Engineer: The target is UPF0179 protein Hlac_2319 from Halorubrum lacusprofundi, and the binder is a 92-residue minibinder.

The target sequence is: MTTVTLIGTRLADTGREFVYQGESPDCEGCPYRSQCLNLSEGTRYRVTGIRENAQTLDCAVHDAGVRAVEVEPAPVPANVLSKQAYAGGRVSLAGPCPHTECPSHGYCVPDGADFDDERVIDQVLGEPPHDVCALDRDLTLVEFRAEDG

The starting binder is: GSYSKKERARIRKELAKEHKEIVAKAEKKLKTESPNAVTIDYIVEIMAILQKYPEVFDIKEAKAIIIKFAGKAKTAKKLKKFMRAMRKFINQ

What is the site like?

Analyst: On the target it combines strand residues Val4, Thr5, Leu6 and Arg51, helical Gln35, and loops carrying Pro31, Tyr32 and the stretch from Glu52 to Asp58. The binder meets it mainly with helices 2 and 3. All the structures and binding effects we discuss are computed predictions, not measurements.

Engineer: Binder Ile66, in helix 3, rests against target Pro31 and Tyr32. If Ile66Val were made, would binding suffer?

Analyst: Yes, predicted binding would suffer slightly, so isoleucine stays. Valine still touches both residues. Elsewhere, binder Gln51 gains contact with target Leu57 and Asp58, while binder Ile40 and Met47 lose target Thr5 and Leu57, respectively. The shorter side chain may let the helices settle a little less snugly.

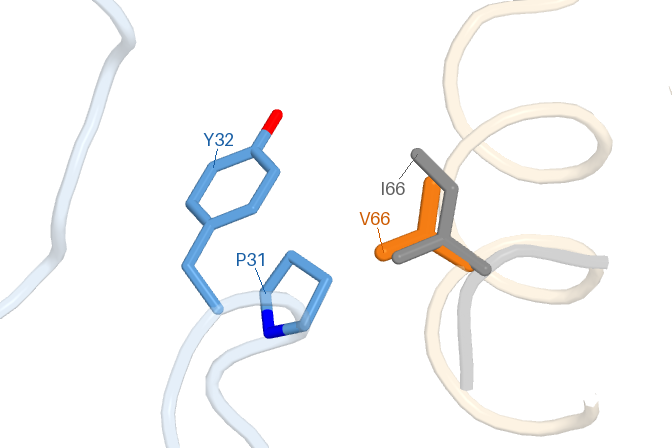
Ile66Val beside target Pro31 and Tyr32, with the old side chain gray, the new one orange and target residues blue. Dashes in these pictures mark polar contacts in a single prediction; the text counts only contacts that most of the models share.

Engineer: Binder Glu33, in a loop, and Asp41, in helix 2, both form salt bridges with target Arg51. Does Glu33Trp/Asp41Gln strengthen the binder's hold?

Analyst: No, predicted binding gets far weaker, and the pair is dropped. The binder can no longer be placed reliably on the target. Removing the negative charges around the arginine is a plausible cause, though the bulky tryptophan could also matter, and neither substitution can be blamed alone.

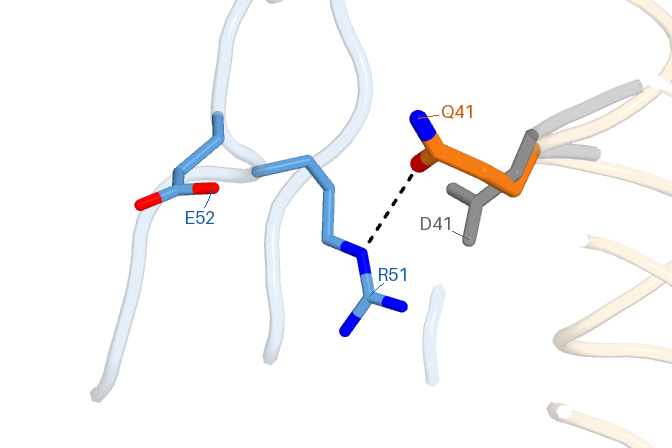
Asp41Gln with target Arg51 and Glu52.

Engineer: Binder Val44, in helix 2, lies against target Gln55 and Leu57. Is binding increased, decreased or unchanged by Val44Tyr?

Analyst: Decreased, in the prediction, so valine stays. Tyrosine reaches farther, touching target Leu6 and hydrogen bonding to the target backbone at Val66, Arg67 and Ala68. But binder Ile40 loses target Leu6, and binder Ala48 loses target Gln55. The ring seems to win its contacts at its neighbors' expense.

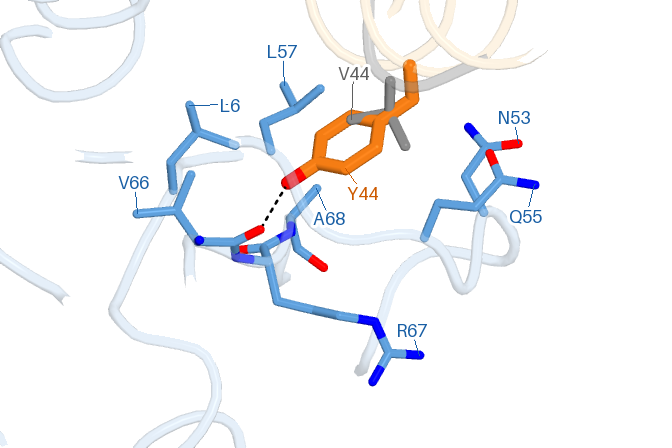
Val44Tyr among target Leu6, Gln55, Leu57, Val66, Arg67 and Ala68.

Engineer: Binder Asn36, in helix 2, only grazes target Val4 and Asn38. Does Asn36Gln outperform the best design so far?

Analyst: No, predicted performance is on par, and it isn't kept. The longer amide settles against target Asn38, and the backbone of binder Gly71 gains a hydrogen bond to target Ser34. Such polar contacts may add little because they replace similar interactions with water.

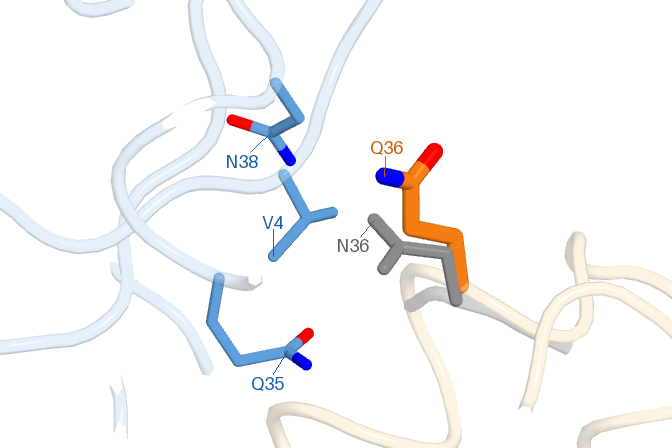
Asn36Gln near target Val4, Gln35 and Asn38.

Engineer: Binder Ala48, in helix 2, touches target Gln55, and binder Ile66 meets target Pro31 and Tyr32. Would binding suffer with Ala48Gly/Ile66Thr?

Analyst: No, it is expected to hold steady, so the starting design stands. Glycine only brushes target Gln55 and Leu57, while threonine keeps isoleucine's partners. Binder Gln51 and Lys52 gain hydrogen bonds to the target, but binder Val44 and Met47 lose target Leu57. Gains and losses may cancel, though this trial alone can't separate the substitutions.

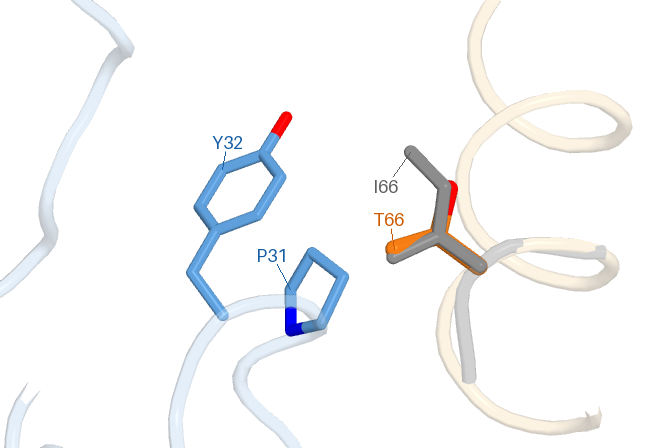
Ile66Thr beside target Pro31 and Tyr32.

Engineer: Back at binder Val44, against target Gln55 and Leu57, does Val44Asn strengthen the hold?

Analyst: No, modelled binding gets weaker, and valine remains. Asparagine touches target Gln55 and hydrogen bonds to its backbone, but no longer meets Leu57. Binder Ile43 and Ala70 also lose target Gln35. The new hydrogen bond apparently doesn't repay the lost nonpolar packing and the disturbance nearby.

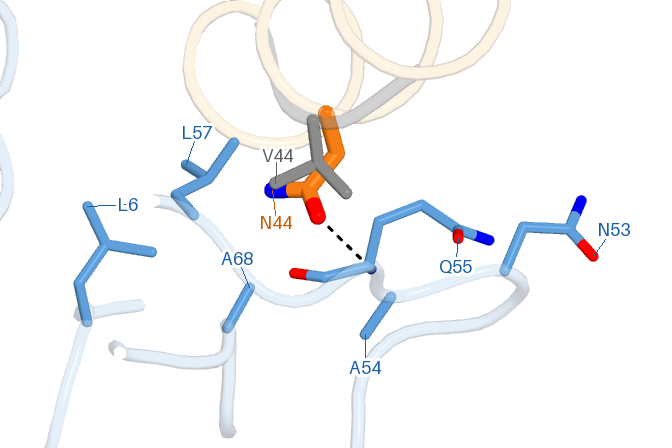
Val44Asn among target Leu6, Asn53, Gln55 and Leu57.

Engineer: Binder Ile40, in helix 2, nestles among target Val4, Thr5, Leu6 and Gln35. How would you classify the effect of Ile40Tyr?

Analyst: Predicted binding is greatly decreased, so isoleucine stays. No trustworthy bound arrangement emerges, leaving no new contacts to read. Isoleucine probably fits closely against the target strand, where a long, rigid ring with a hydroxyl has no room.

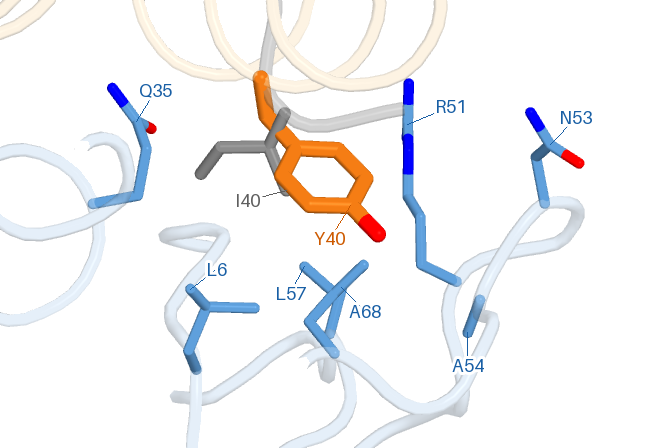
Ile40Tyr with target Leu6, Gln35, Arg51, Asn53 and Leu57.

Engineer: Binder Ala48 touches target Gln55. Does Ala48Gly on its own outperform the best design so far?

Analyst: Yes, it is predicted to bind better, and it is carried forward. Glycine hardly reaches Gln55, so the contacts don't explain the gain. Glycine usually costs a helix some stability, but removing the methyl may ease the fit against this loop. The result also suggests that Ile66Thr cancels this benefit in the earlier pair.

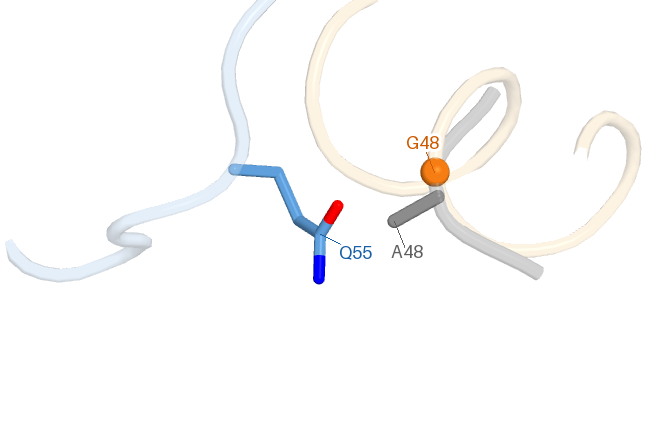
Ala48Gly beside target Gln55.

Engineer: Binder Leu15, in helix 1, has no lasting contact with the target. If Leu15Val were added, would binding suffer?

Analyst: No, computed binding would hold steady, and leucine is retained. Valine also stays clear of the target, although binder Glu45 now leans on target Asn53. A modest change away from the interface probably matters little to the fit.

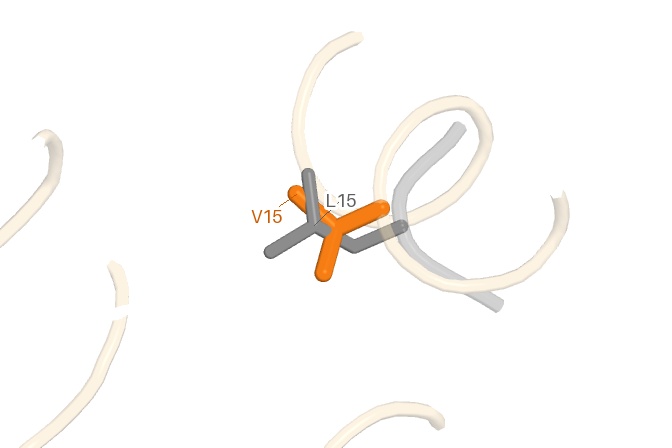
Leu15Val, with no target residue close enough to be drawn.

Engineer: In the best design so far, binder Glu45 in helix 2 just brushes target Asn53, and binder Ile67 in helix 3 rests on target Pro31. Does Glu45Gly/Ile67Lys strengthen the hold?

Analyst: Yes, it strengthens predicted binding, and both substitutions are kept. Glycine still only skims Asn53, while lysine lies along target Gly29 as well as Pro31. Lysine's long hydrocarbon stem may cover that loop better, or shedding a little-used glutamate may help. The credit belongs to the pair.

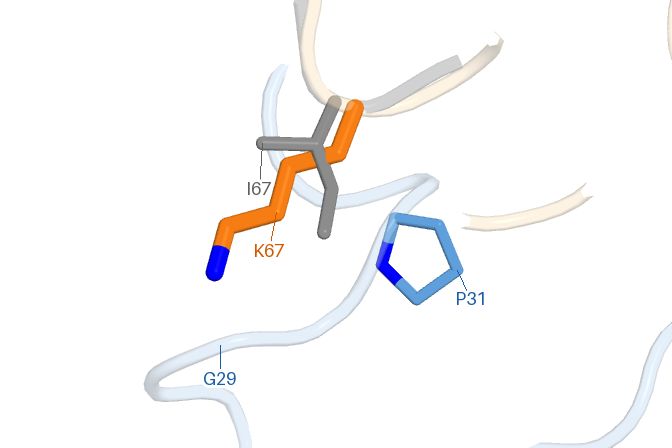
Ile67Lys beside target Gly29 and Pro31.

Engineer: With binder Lys67 now against target Gly29 and Pro31, is binding increased, decreased or unchanged by Lys67Met?

Analyst: Essentially unchanged in the prediction, so lysine stays. Methionine touches the same residues without carrying a charge. That suggests a long, flexible side chain is enough here, and that the positive tip contributes little.

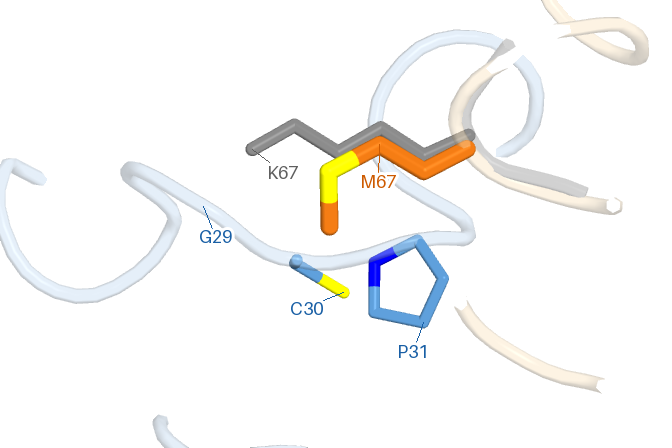
Lys67Met with target Gly29, Cys30 and Pro31.

Engineer: Binder Ala70, in helix 3, hydrogen bonds through its backbone to target Gln35. Does Ala70Tyr outperform the best design so far?

Analyst: No, it is predicted to underperform by a wide margin, and alanine stays. Tyrosine hydrogen bonds to target Arg33 and lies against it and Ser34, but the backbone bond to Gln35 disappears. Binder Ile43 also loses target Gln35, and binder Ile40 loses target Thr5. A small side chain probably permits a close approach that the ring prevents.

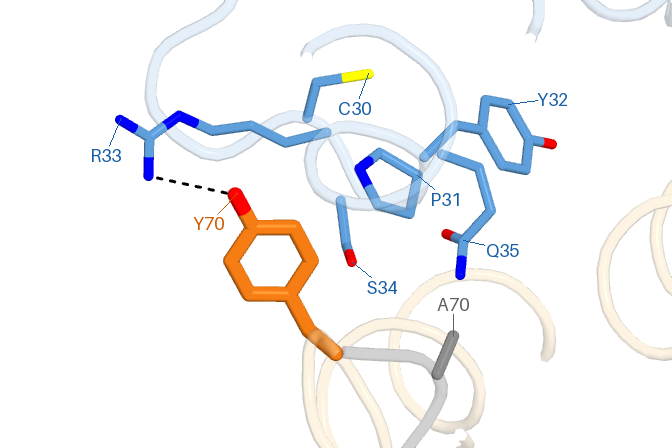
Ala70Tyr among target Tyr32, Arg33, Ser34 and Gln35.

Engineer: Binder Val44 now contacts target Asn53, Gln55 and Leu57. Would binding suffer with Val44His?

Analyst: Yes, predicted binding would suffer badly, so valine is kept. Histidine retains those partners and hydrogen bonds to the backbone of target Gln55. However, binder Ile40 loses target Thr5 and Leu6, and binder Ile43 loses target Gln35. Tyrosine, asparagine and histidine all add hydrogen bonds here while neighbors lose packing, which suggests that compact, nonpolar valine seats helix 2 better.

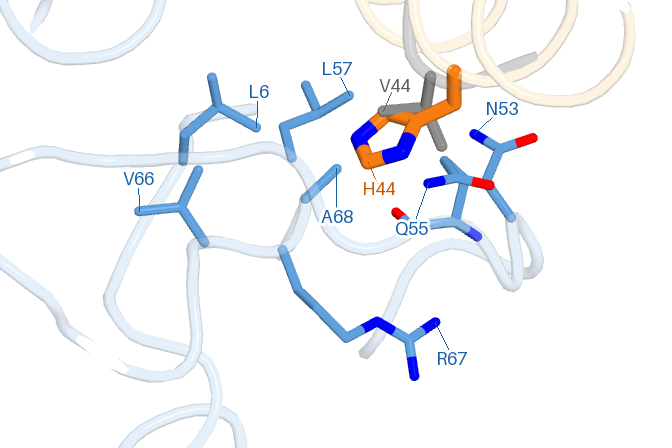
Val44His among target Leu6, Asn53, Gln55 and Leu57.

Engineer: Binder Gln51, in helix 2, hydrogen bonds to target Gln55. Does Gln51Met strengthen the hold?

Analyst: Yes, it slightly strengthens predicted binding, and it is kept. Methionine rests against Gln55 in place of the hydrogen bond, while binder Val44 loses target Leu57. A flexible nonpolar chain may be cheaper to take out of water than an amide, though the margin is small.

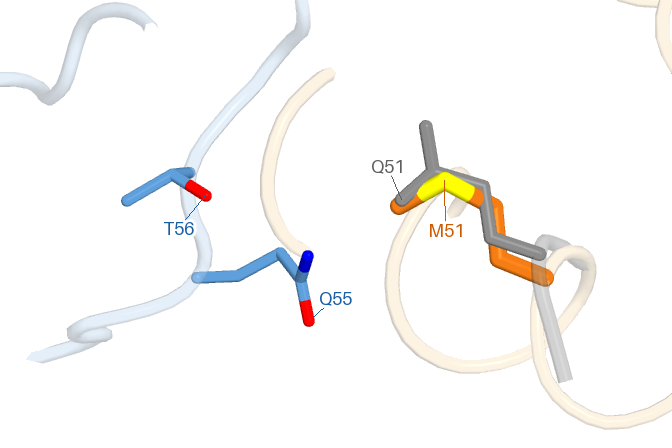
Gln51Met beside target Gln55 and Thr56.

Engineer: Which design comes out best overall?

Analyst: The one carrying Glu45Gly/Ala48Gly/Gln51Met/Ile67Lys. Its predicted binding is far better than the starting design's, with moderate confidence in the modelled interface.

Its sequence is: GSYSKKERARIRKELAKEHKEIVAKAEKKLKTESPNAVTIDYIVGIMGILMKYPEVFDIKEAKAIIKKFAGKAKTAKKLKKFMRAMRKFINQ

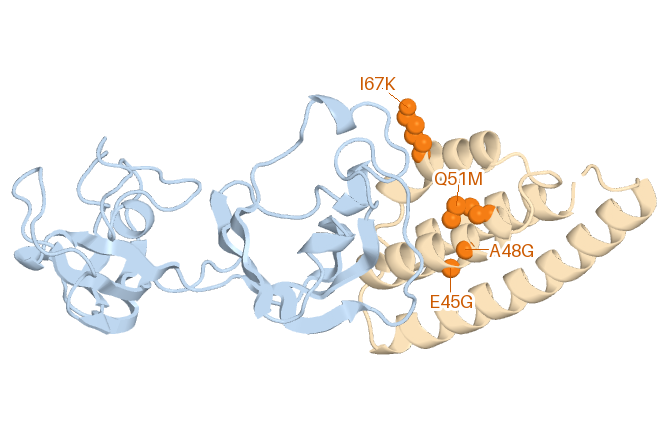
The whole final complex, with the target pale blue, the binder pale orange and side chains that differ from the start as orange spheres.

Engineer: What does this target want from a binder?

Analyst: The predictions favor branched nonpolar side chains at the center: binder Ile40 against target Val4 to Leu6, binder Val44 against target Asn53 and Gln55, and binder Ile66 against target Pro31 and Tyr32. Binder Ile43 and Met47 add packing, though neither is varied. The predictions also favor keeping the binder's acidic pair, Glu33 and Asp41, beside target Arg51, and a small residue at binder position 70, whose backbone meets target Gln35.

Around that center, they favor glycine at binder position 48 and, slightly, methionine at 51. Glycine at 45 is favored together with a long side chain at 67, either lysine or methionine. They argue against tyrosine at 40 or 70, polar or aromatic replacements at 44, and, more mildly, shorter side chains at 66. Above all, they disfavor adding hydrogen bonds at the cost of the central packing.